Pairing Strands with a Bet v I-Family Domain: Notes on a Minibinder Interface

The chemical problem at this site is a mixed surface. The target, a Bet v I/Major latex protein domain-containing protein from Liquorilactobacillus, offers strand backbone that a binder can pair with, greasy side chains (Ile5, Tyr8, Ile12, Val13, Ile17, Phe20), and two acids, Glu9 and Glu11, set among them. A binder must satisfy the backbone, cover the grease and cope with the negative charge. All structures and outcomes in these notes are computed; none has been measured.

Target sequence: MNFIIDSYEAEIVQGEINDFKIGFSASNSDGESLTYSAKVFKKDLSEGKELKDTIMNDVTVIAMNKLKSYIAATE

The starting design, an 83-residue minibinder, is the first reference. In its model, residues 71 to 83 run along the target's strands, pairing backbone to backbone with Phe3, Ile5, Tyr8, Ala10, Ile12 and Gln14. Helix 1 lies alongside, with Leu4, Ser8, Lys11, Asn12, Ile15 and Glu19 facing the target.

Starting design: SRELEMLSLMKNALIDAIEAYRRGPRTPRSRKRAEKAVAKILQRYSKFMDEKEIESARKQALEILDNPDQPEYRLRMFPRYQV

Computed backbone of the complex, before any changes:
Amino acid sequence: MNFIIDSYEAEIVQGEINDFKIGFSASNSDGESLTYSAKVFKKDLSEGKELKDTIMNDVTVIAMNKLKSYIAATE
Amino acid sequence: SRELEMLSLMKNALIDAIEAYRRGPRTPRSRKRAEKAVAKILQRYSKFMDEKEIESARKQALEILDNPDQPEYRLRMFPRYQV
Repeated sequence: MNFIIDSYEAEIVQGEINDFKIGFSASNSDGESLTYSAKVFKKDLSEGKELKDTIMNDVTVIAMNKLKSYIAATE
Repeated sequence: SRELEMLSLMKNALIDAIEAYRRGPRTPRSRKRAEKAVAKILQRYSKFMDEKEIESARKQALEILDNPDQPEYRLRMFPRYQV
């Protein structure tokens, strides 16, 4: 299953980036599919990092790590 | 990827141009400057987007400029890149 980024959105509040919203989709040749949407906030970054300085590649990694954590929580 | 990095840079440039208008004098002249800045930014990054993505970004930026007193706004892109 290959994930693609199908949307990327920055929300700006009072002139500052408040969050990124990343949309993913995936499908395989057997007709199975998945969609996943995540928000990335400043609290999701390493200490001292700012959203404005976080490139889309890093936002993607953070969002996928959050998904892995959510899945692991579903015993 | 380099495309995702360039789109991130474009986003920051668009935000800077939009905020320069929202925080400064909102005159016909400053509006024209903001529109030109948006156009120049989109032209600079145009090889990383198709025409539909460019037009979407332009329309979003213009709509945000038309509503400068909104407390928040969003910039959306549809990159369709493999992770």

1. The first mutant carries tyrosine 73 to serine, on the binder's first strand. The calculation strongly disfavors it. In the reference, Tyr73 pairs its backbone with the target's Ile12 and lays its ring against that side chain. With serine, the model no longer settles on a trustworthy placement, so there are no new contacts to read. A likely reason is that serine is too small and polar to cover isoleucine. The reference is unchanged.

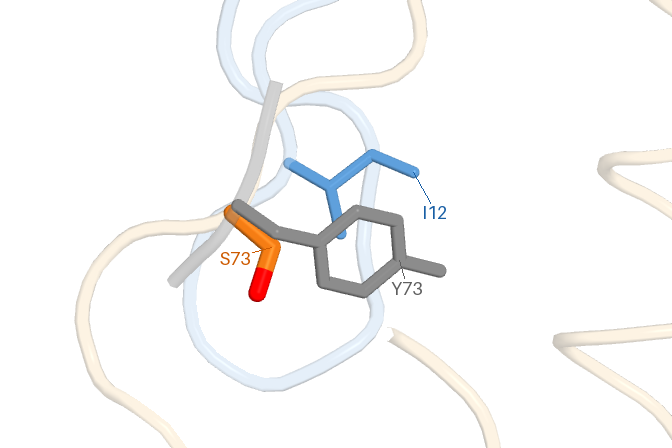
Tyrosine 73 to serine beside the target's Ile12, with the old side chain in gray, the new one in orange and the target's residue in blue. The close-ups each come from a single predicted structure, whose polar contacts are dashed; the text follows the consensus of the predictions, so the two can differ.

2. Next comes arginine 74 to lysine, one position along the same strand. It is predicted to bind about as well as the reference. Arg74 sits against the target's Glu9 and Glu11 and forms salt bridges with both; Lys74 still touches both but keeps a salt bridge only with Glu11. Either residue brings a positive charge to an acidic patch, which probably explains the tie. The substitution is not carried forward.

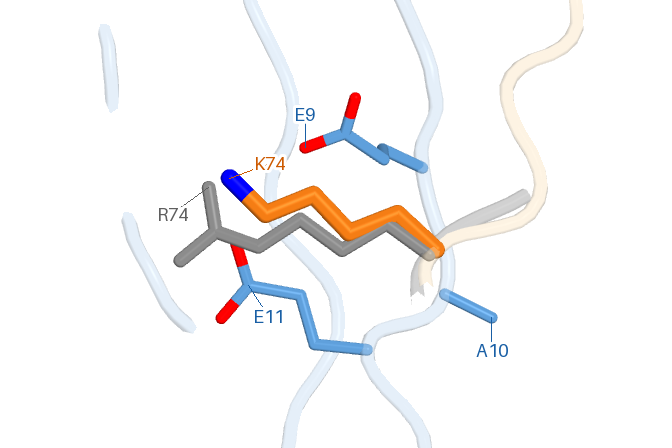
Arginine 74 to lysine, shown with the target's Glu9, Ala10 and Glu11.

3. This mutant combines arginine 74 to lysine with leucine 75 to arginine. It is predicted to bind far more weakly than the reference. Leu75 pairs its backbone with the target's Ala10, and in the double mutant the model loses confidence in the whole arrangement. Since lysine 74 alone makes little difference, suspicion falls on arginine 75, perhaps because a long charged chain replaces a greasy one. Neither substitution is kept.

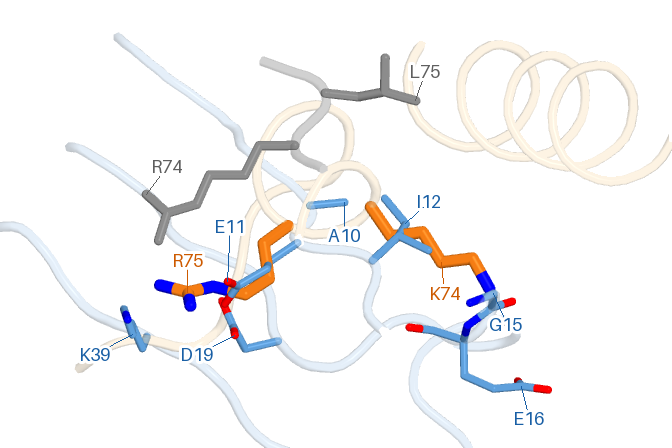
Leucine 75 to arginine and arginine 74 to lysine, laid onto the earlier design's pose, with the target's Ala10, Glu11, Ile12, Gly15, Glu16, Asp19 and Lys39.

4. Glutamine 82 to glutamate changes the second strand, near the binder's C-terminal end. The calculation rates it level with the reference. Gln82 only grazes the target's Asn2, Phe3 and Ile4, whereas Glu82 settles against Asn2 and hydrogen-bonds to it. That extra bond brings no predicted gain, and the contacts do not show why. The reference stays as it is.

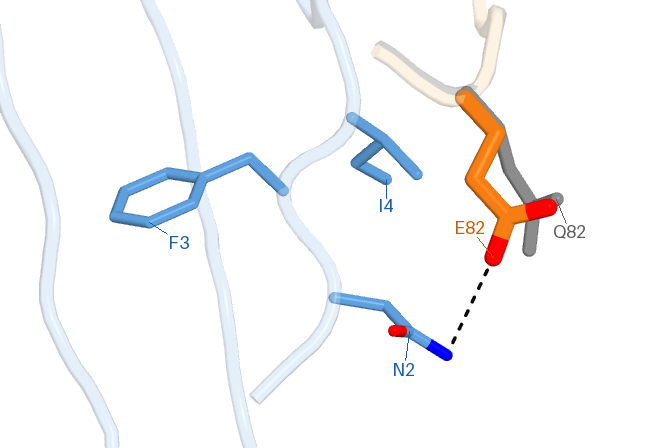
Glutamine 82 to glutamate near the target's Asn2, Phe3 and Ile4.

5. Here leucine 75 to asparagine is tried alone. It is heavily disfavored by the calculation. The reference's backbone pairing with the target's Ala10 can no longer be modelled with confidence. Asparagine is polar where leucine is greasy, and that change is the probable cause. Leu75 remains in the reference.

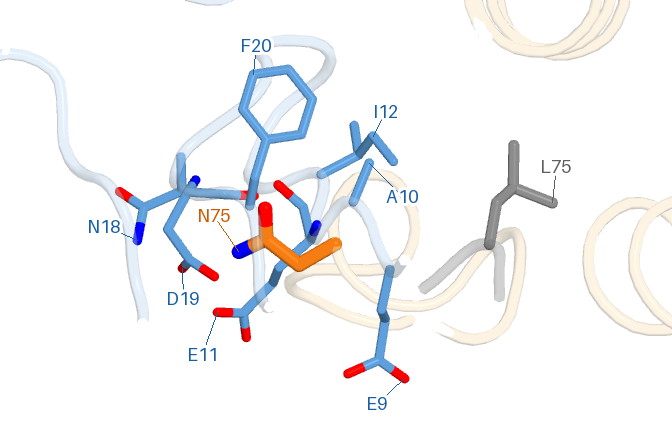
Leucine 75 to asparagine, laid onto the earlier design's pose, with the target's Glu9, Ala10, Glu11, Ile12, Asn18, Asp19 and Phe20.

6. Glutamine 82 to serine returns to the second strand. Its predicted binding is much the same as the reference's. Serine keeps only a light touch on the target's Phe3 and Ile4, and nearby Val83 loses its contact with the target's Thr60. Because Gln82 contributes so little contact here, shortening it probably costs little. The substitution is set aside.

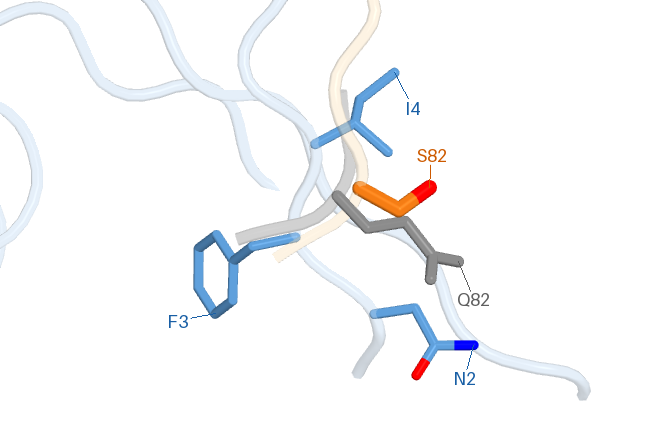
Glutamine 82 to serine near the target's Phe3 and Ile4, with Asn2 also drawn.

7. Tyrosine 81 to glutamine is also on the second strand. It is predicted to bind more tightly than the reference. Both residues make the same listed contact, a backbone pairing with the target's Ile5, so the contacts do not explain the gain. Gln81 is carried forward into the new reference.

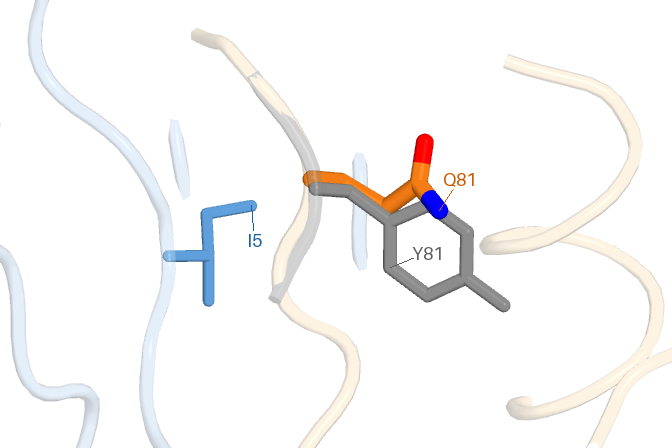
Tyrosine 81 to glutamine beside the target's Ile5.

8. Arginine 74 to lysine is now repeated in the Gln81 background. Again the calculation finds no real difference. Arg74 bridges the target's Glu9 and Glu11 but also lies near the target's Lys39, a like charge. Lys74 touches both acids and bridges Glu9, while the binder's Arg76 gains its own salt bridge to Glu9. The positive charge is preserved, which fits the tie. Arg74 stays.

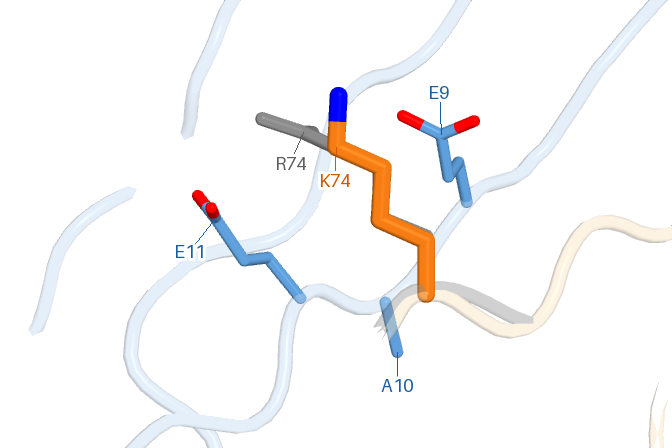
Arginine 74 to lysine in the Gln81 background, with the target's Glu9, Ala10 and Glu11.

9. Proline 79 to leucine alters the loop between the two strands. The calculation disfavors it. Pro79 nestles among the target's Ile5, Ser7, Tyr8 and Met56; Leu79 keeps only Ile5, though it gains a backbone pairing with Asp6. Elsewhere, Leu4 loses Ile5, Phe78 loses Ser7, and Arg80 loses its backbone pairing with Ile5. The lost contacts probably outweigh the new one. Pro79 is retained.

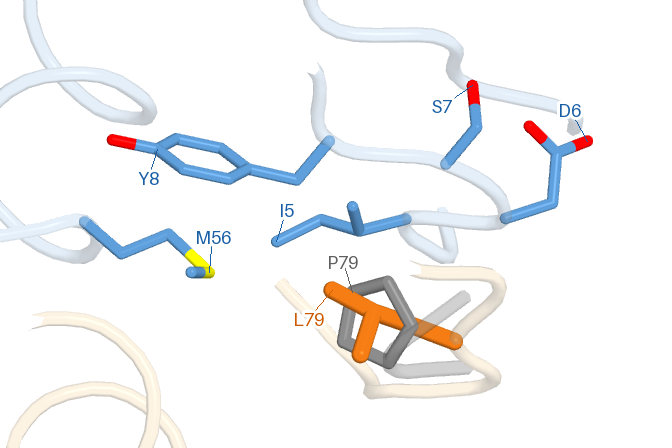
Proline 79 to leucine, shown with the target's Ile5, Asp6, Ser7, Tyr8 and Met56.

10. Two substitutions arrive together on the first strand: glutamate 72 to aspartate and arginine 76 to glutamate. The pair is predicted to bind more weakly. Asp72 still touches the target's Val13, but Glu76 now places a negative charge beside the target's Glu9, where Arg76 had been. Helix 1 also loses contacts, including Lys11 with Tyr8. Repulsion between acids is a plausible cause, but the two changes cannot be separated. Neither is kept.

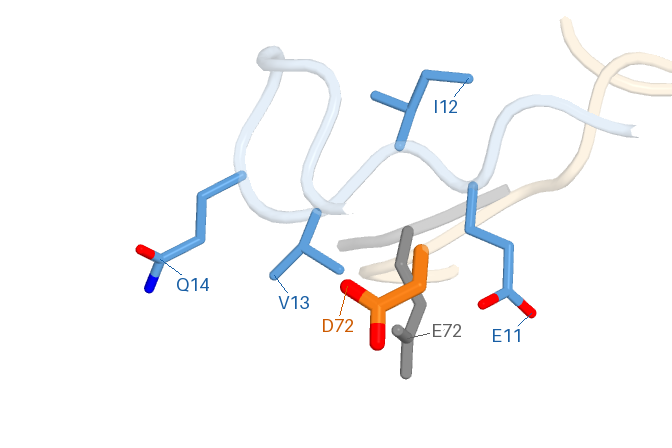
Glutamate 72 to aspartate near the target's Glu11, Ile12, Val13 and Gln14.

11. Lysine 11 to leucine is on helix 1, facing the strands. It is strongly favored by the calculation. Lys11 lies against the target's Tyr8 and Phe20; Leu11 keeps Tyr8 and exchanges Phe20 for Ala10. Some contacts elsewhere are lost, so the gain is not a matter of more contacts. More likely, a greasy side chain suits these nonpolar neighbors better than a charged one. Leu11 joins Gln81 in the new reference.

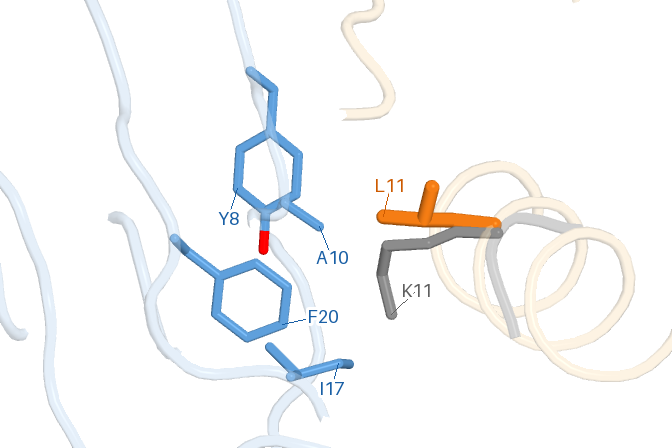
Lysine 11 to leucine among the target's Tyr8, Ala10, Ile17 and Phe20.

12. Arginine 76 to threonine is on the first strand. It is predicted to bind about equally well. Arg76 touches the target's Glu9 and forms a salt bridge with it; Thr76 keeps the touch and replaces the salt bridge with a hydrogen bond. One polar interaction probably stands in for the other. Arg76 remains.

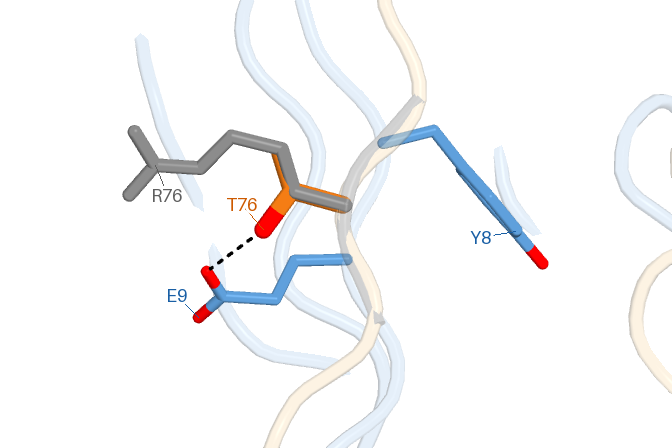
Arginine 76 to threonine, shown with the target's Tyr8 and Glu9.

13. Phenylalanine 78 to histidine is in the loop after the first strand. The calculation places it level with the reference. Phe78 rests on the target's Ser7, while His78 only skims Asp6 and Ser7. Small shifts elsewhere include a new hydrogen bond from the backbone of Ser1 to the target's Asn57 and the loss of Arg76's salt bridge to Glu9. Phe78 has little greasy surface to cover here, which may be why replacing it matters little. It is left in place.

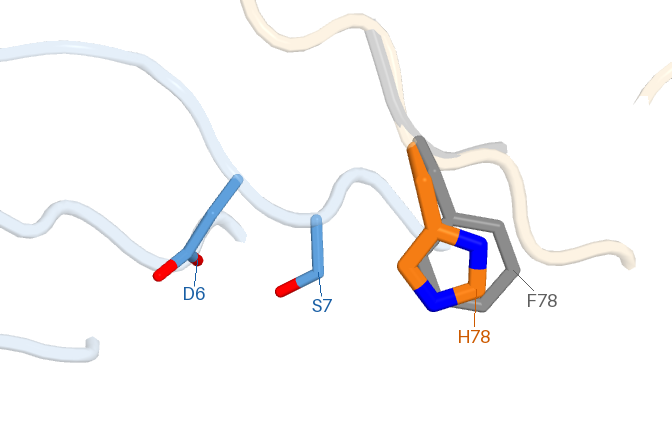
Phenylalanine 78 to histidine near the target's Asp6 and Ser7.

14. Glutamate 19 to glutamine is on helix 1. Its predicted binding barely differs from the reference's. Both side chains sit against the target's Gly15. Glycine offers no charged side chain to pair with, so removing the glutamate's charge probably changes little. Glu19 stays.

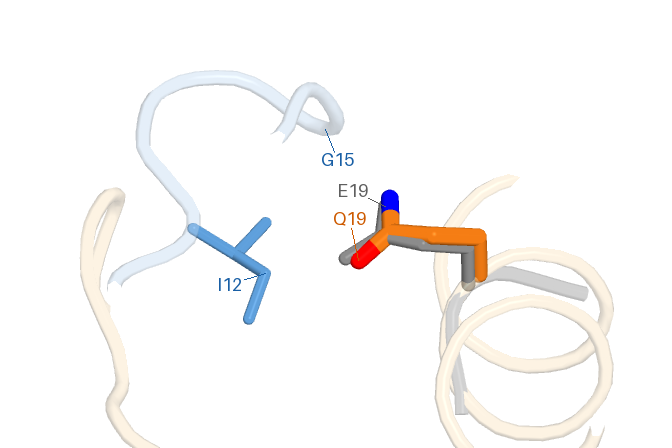
Glutamate 19 to glutamine beside the target's Ile12 and Gly15.

15. Leucine 75 to alanine trims the side chain without making it polar. The mutant is predicted to bind far more weakly. Yet Ala75 keeps the backbone pairing with the target's Ala10, and the model even gains a bond from Ser1's backbone to Asn57. The listed contacts therefore do not explain the loss; the missing bulk of leucine may matter in a way they do not capture. Leu75 is kept.

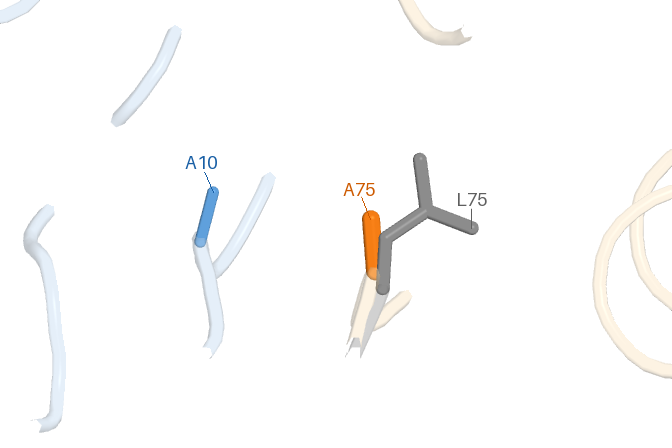
Leucine 75 to alanine beside the target's Ala10.

16. This mutant pairs glutamate 5 to alanine, on helix 1, with glutamate 72 to isoleucine, on the first strand. The calculation favors it over the reference. Glu5 only brushes the target's Asn57, while Ala5 hydrogen-bonds to it through its backbone. Glu72 touches Val13 with its charge near the target's Glu11; Ile72 lies against both without that charge. Relief of repulsion is a reasonable inference, but the two substitutions are not tested apart. Both enter the new reference.

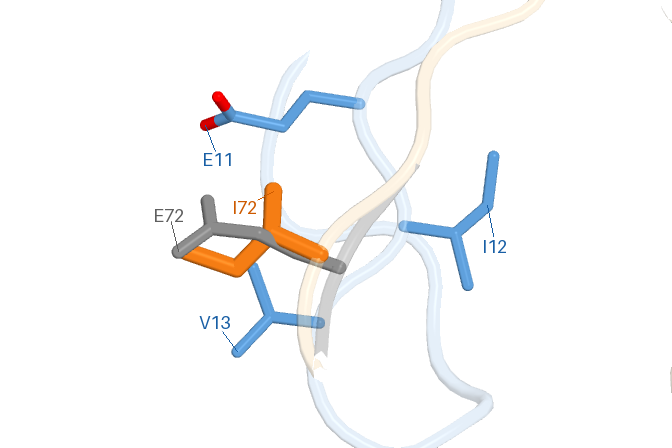
Glutamate 72 to isoleucine, shown with the target's Glu11, Ile12 and Val13.

17. Arginine 74 to lysine is tested once more, now beside Ile72. The calculation still calls it a tie. Arg74 touches the target's Glu9 and Glu11 and bridges Glu11; Lys74 keeps both touches without a listed salt bridge. Nearness of opposite charges may be enough here. Arg74 is retained.

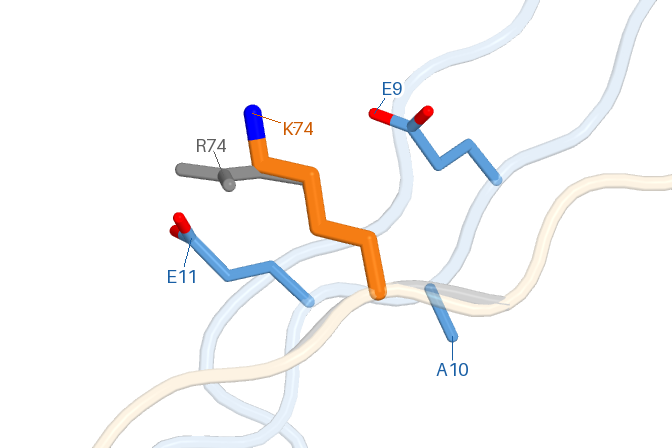
Arginine 74 to lysine in the Ile72 background, with the target's Glu9, Ala10 and Glu11.

The best design overall is therefore the reference with Ala5, Leu11, Ile72 and Gln81. It is predicted to bind far more tightly than the starting design, and its modelled interface is confident.

Final design: SRELAMLSLMLNALIDAIEAYRRGPRTPRSRKRAEKAVAKILQRYSKFMDEKEIESARKQALEILDNPDQPIYRLRMFPRQQV

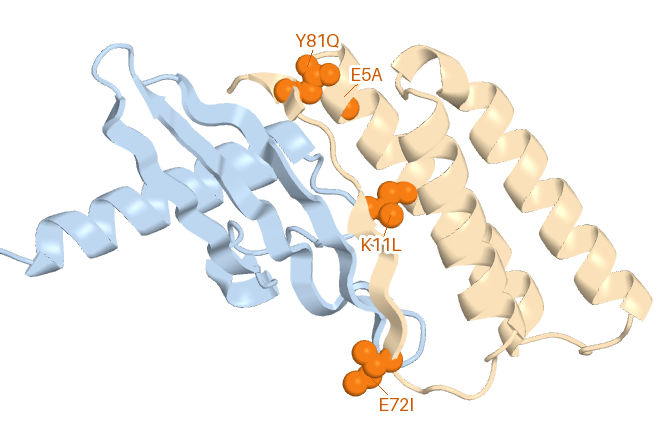
The whole final complex, with the target in pale blue, the binder in pale orange and the side chains that differ from the start as orange spheres.

What does this target want from a binder? The predictions favor a strand that pairs with the target's backbone from Tyr8 to Gln14 and carries the right side chains. Position 73 wants an aromatic ring over Ile12 rather than a small polar serine. Position 75 wants leucine: alanine and asparagine each fail alone, and arginine fails alongside a lysine 74 that is harmless by itself. Pairing the backbone is not sufficient.

On helix 1, position 11 should be greasy, facing Tyr8 and Ala10. In the loop, proline 79 is preferred to leucine. Glutamine at 81 is favored over tyrosine, for reasons the contacts leave open.

Near Glu9 and Glu11, position 74 accepts arginine or lysine in every background tried, and position 76 accepts arginine or threonine. Adding acids facing these glutamates looks unwise, though glutamate 76 was tested only together with aspartate 72. Isoleucine at 72 looks promising, but its benefit cannot be separated from that of alanine 5. Positions 19, 78 and 82 tolerate the changes tried, so they offer freedom more than affinity in these predictions.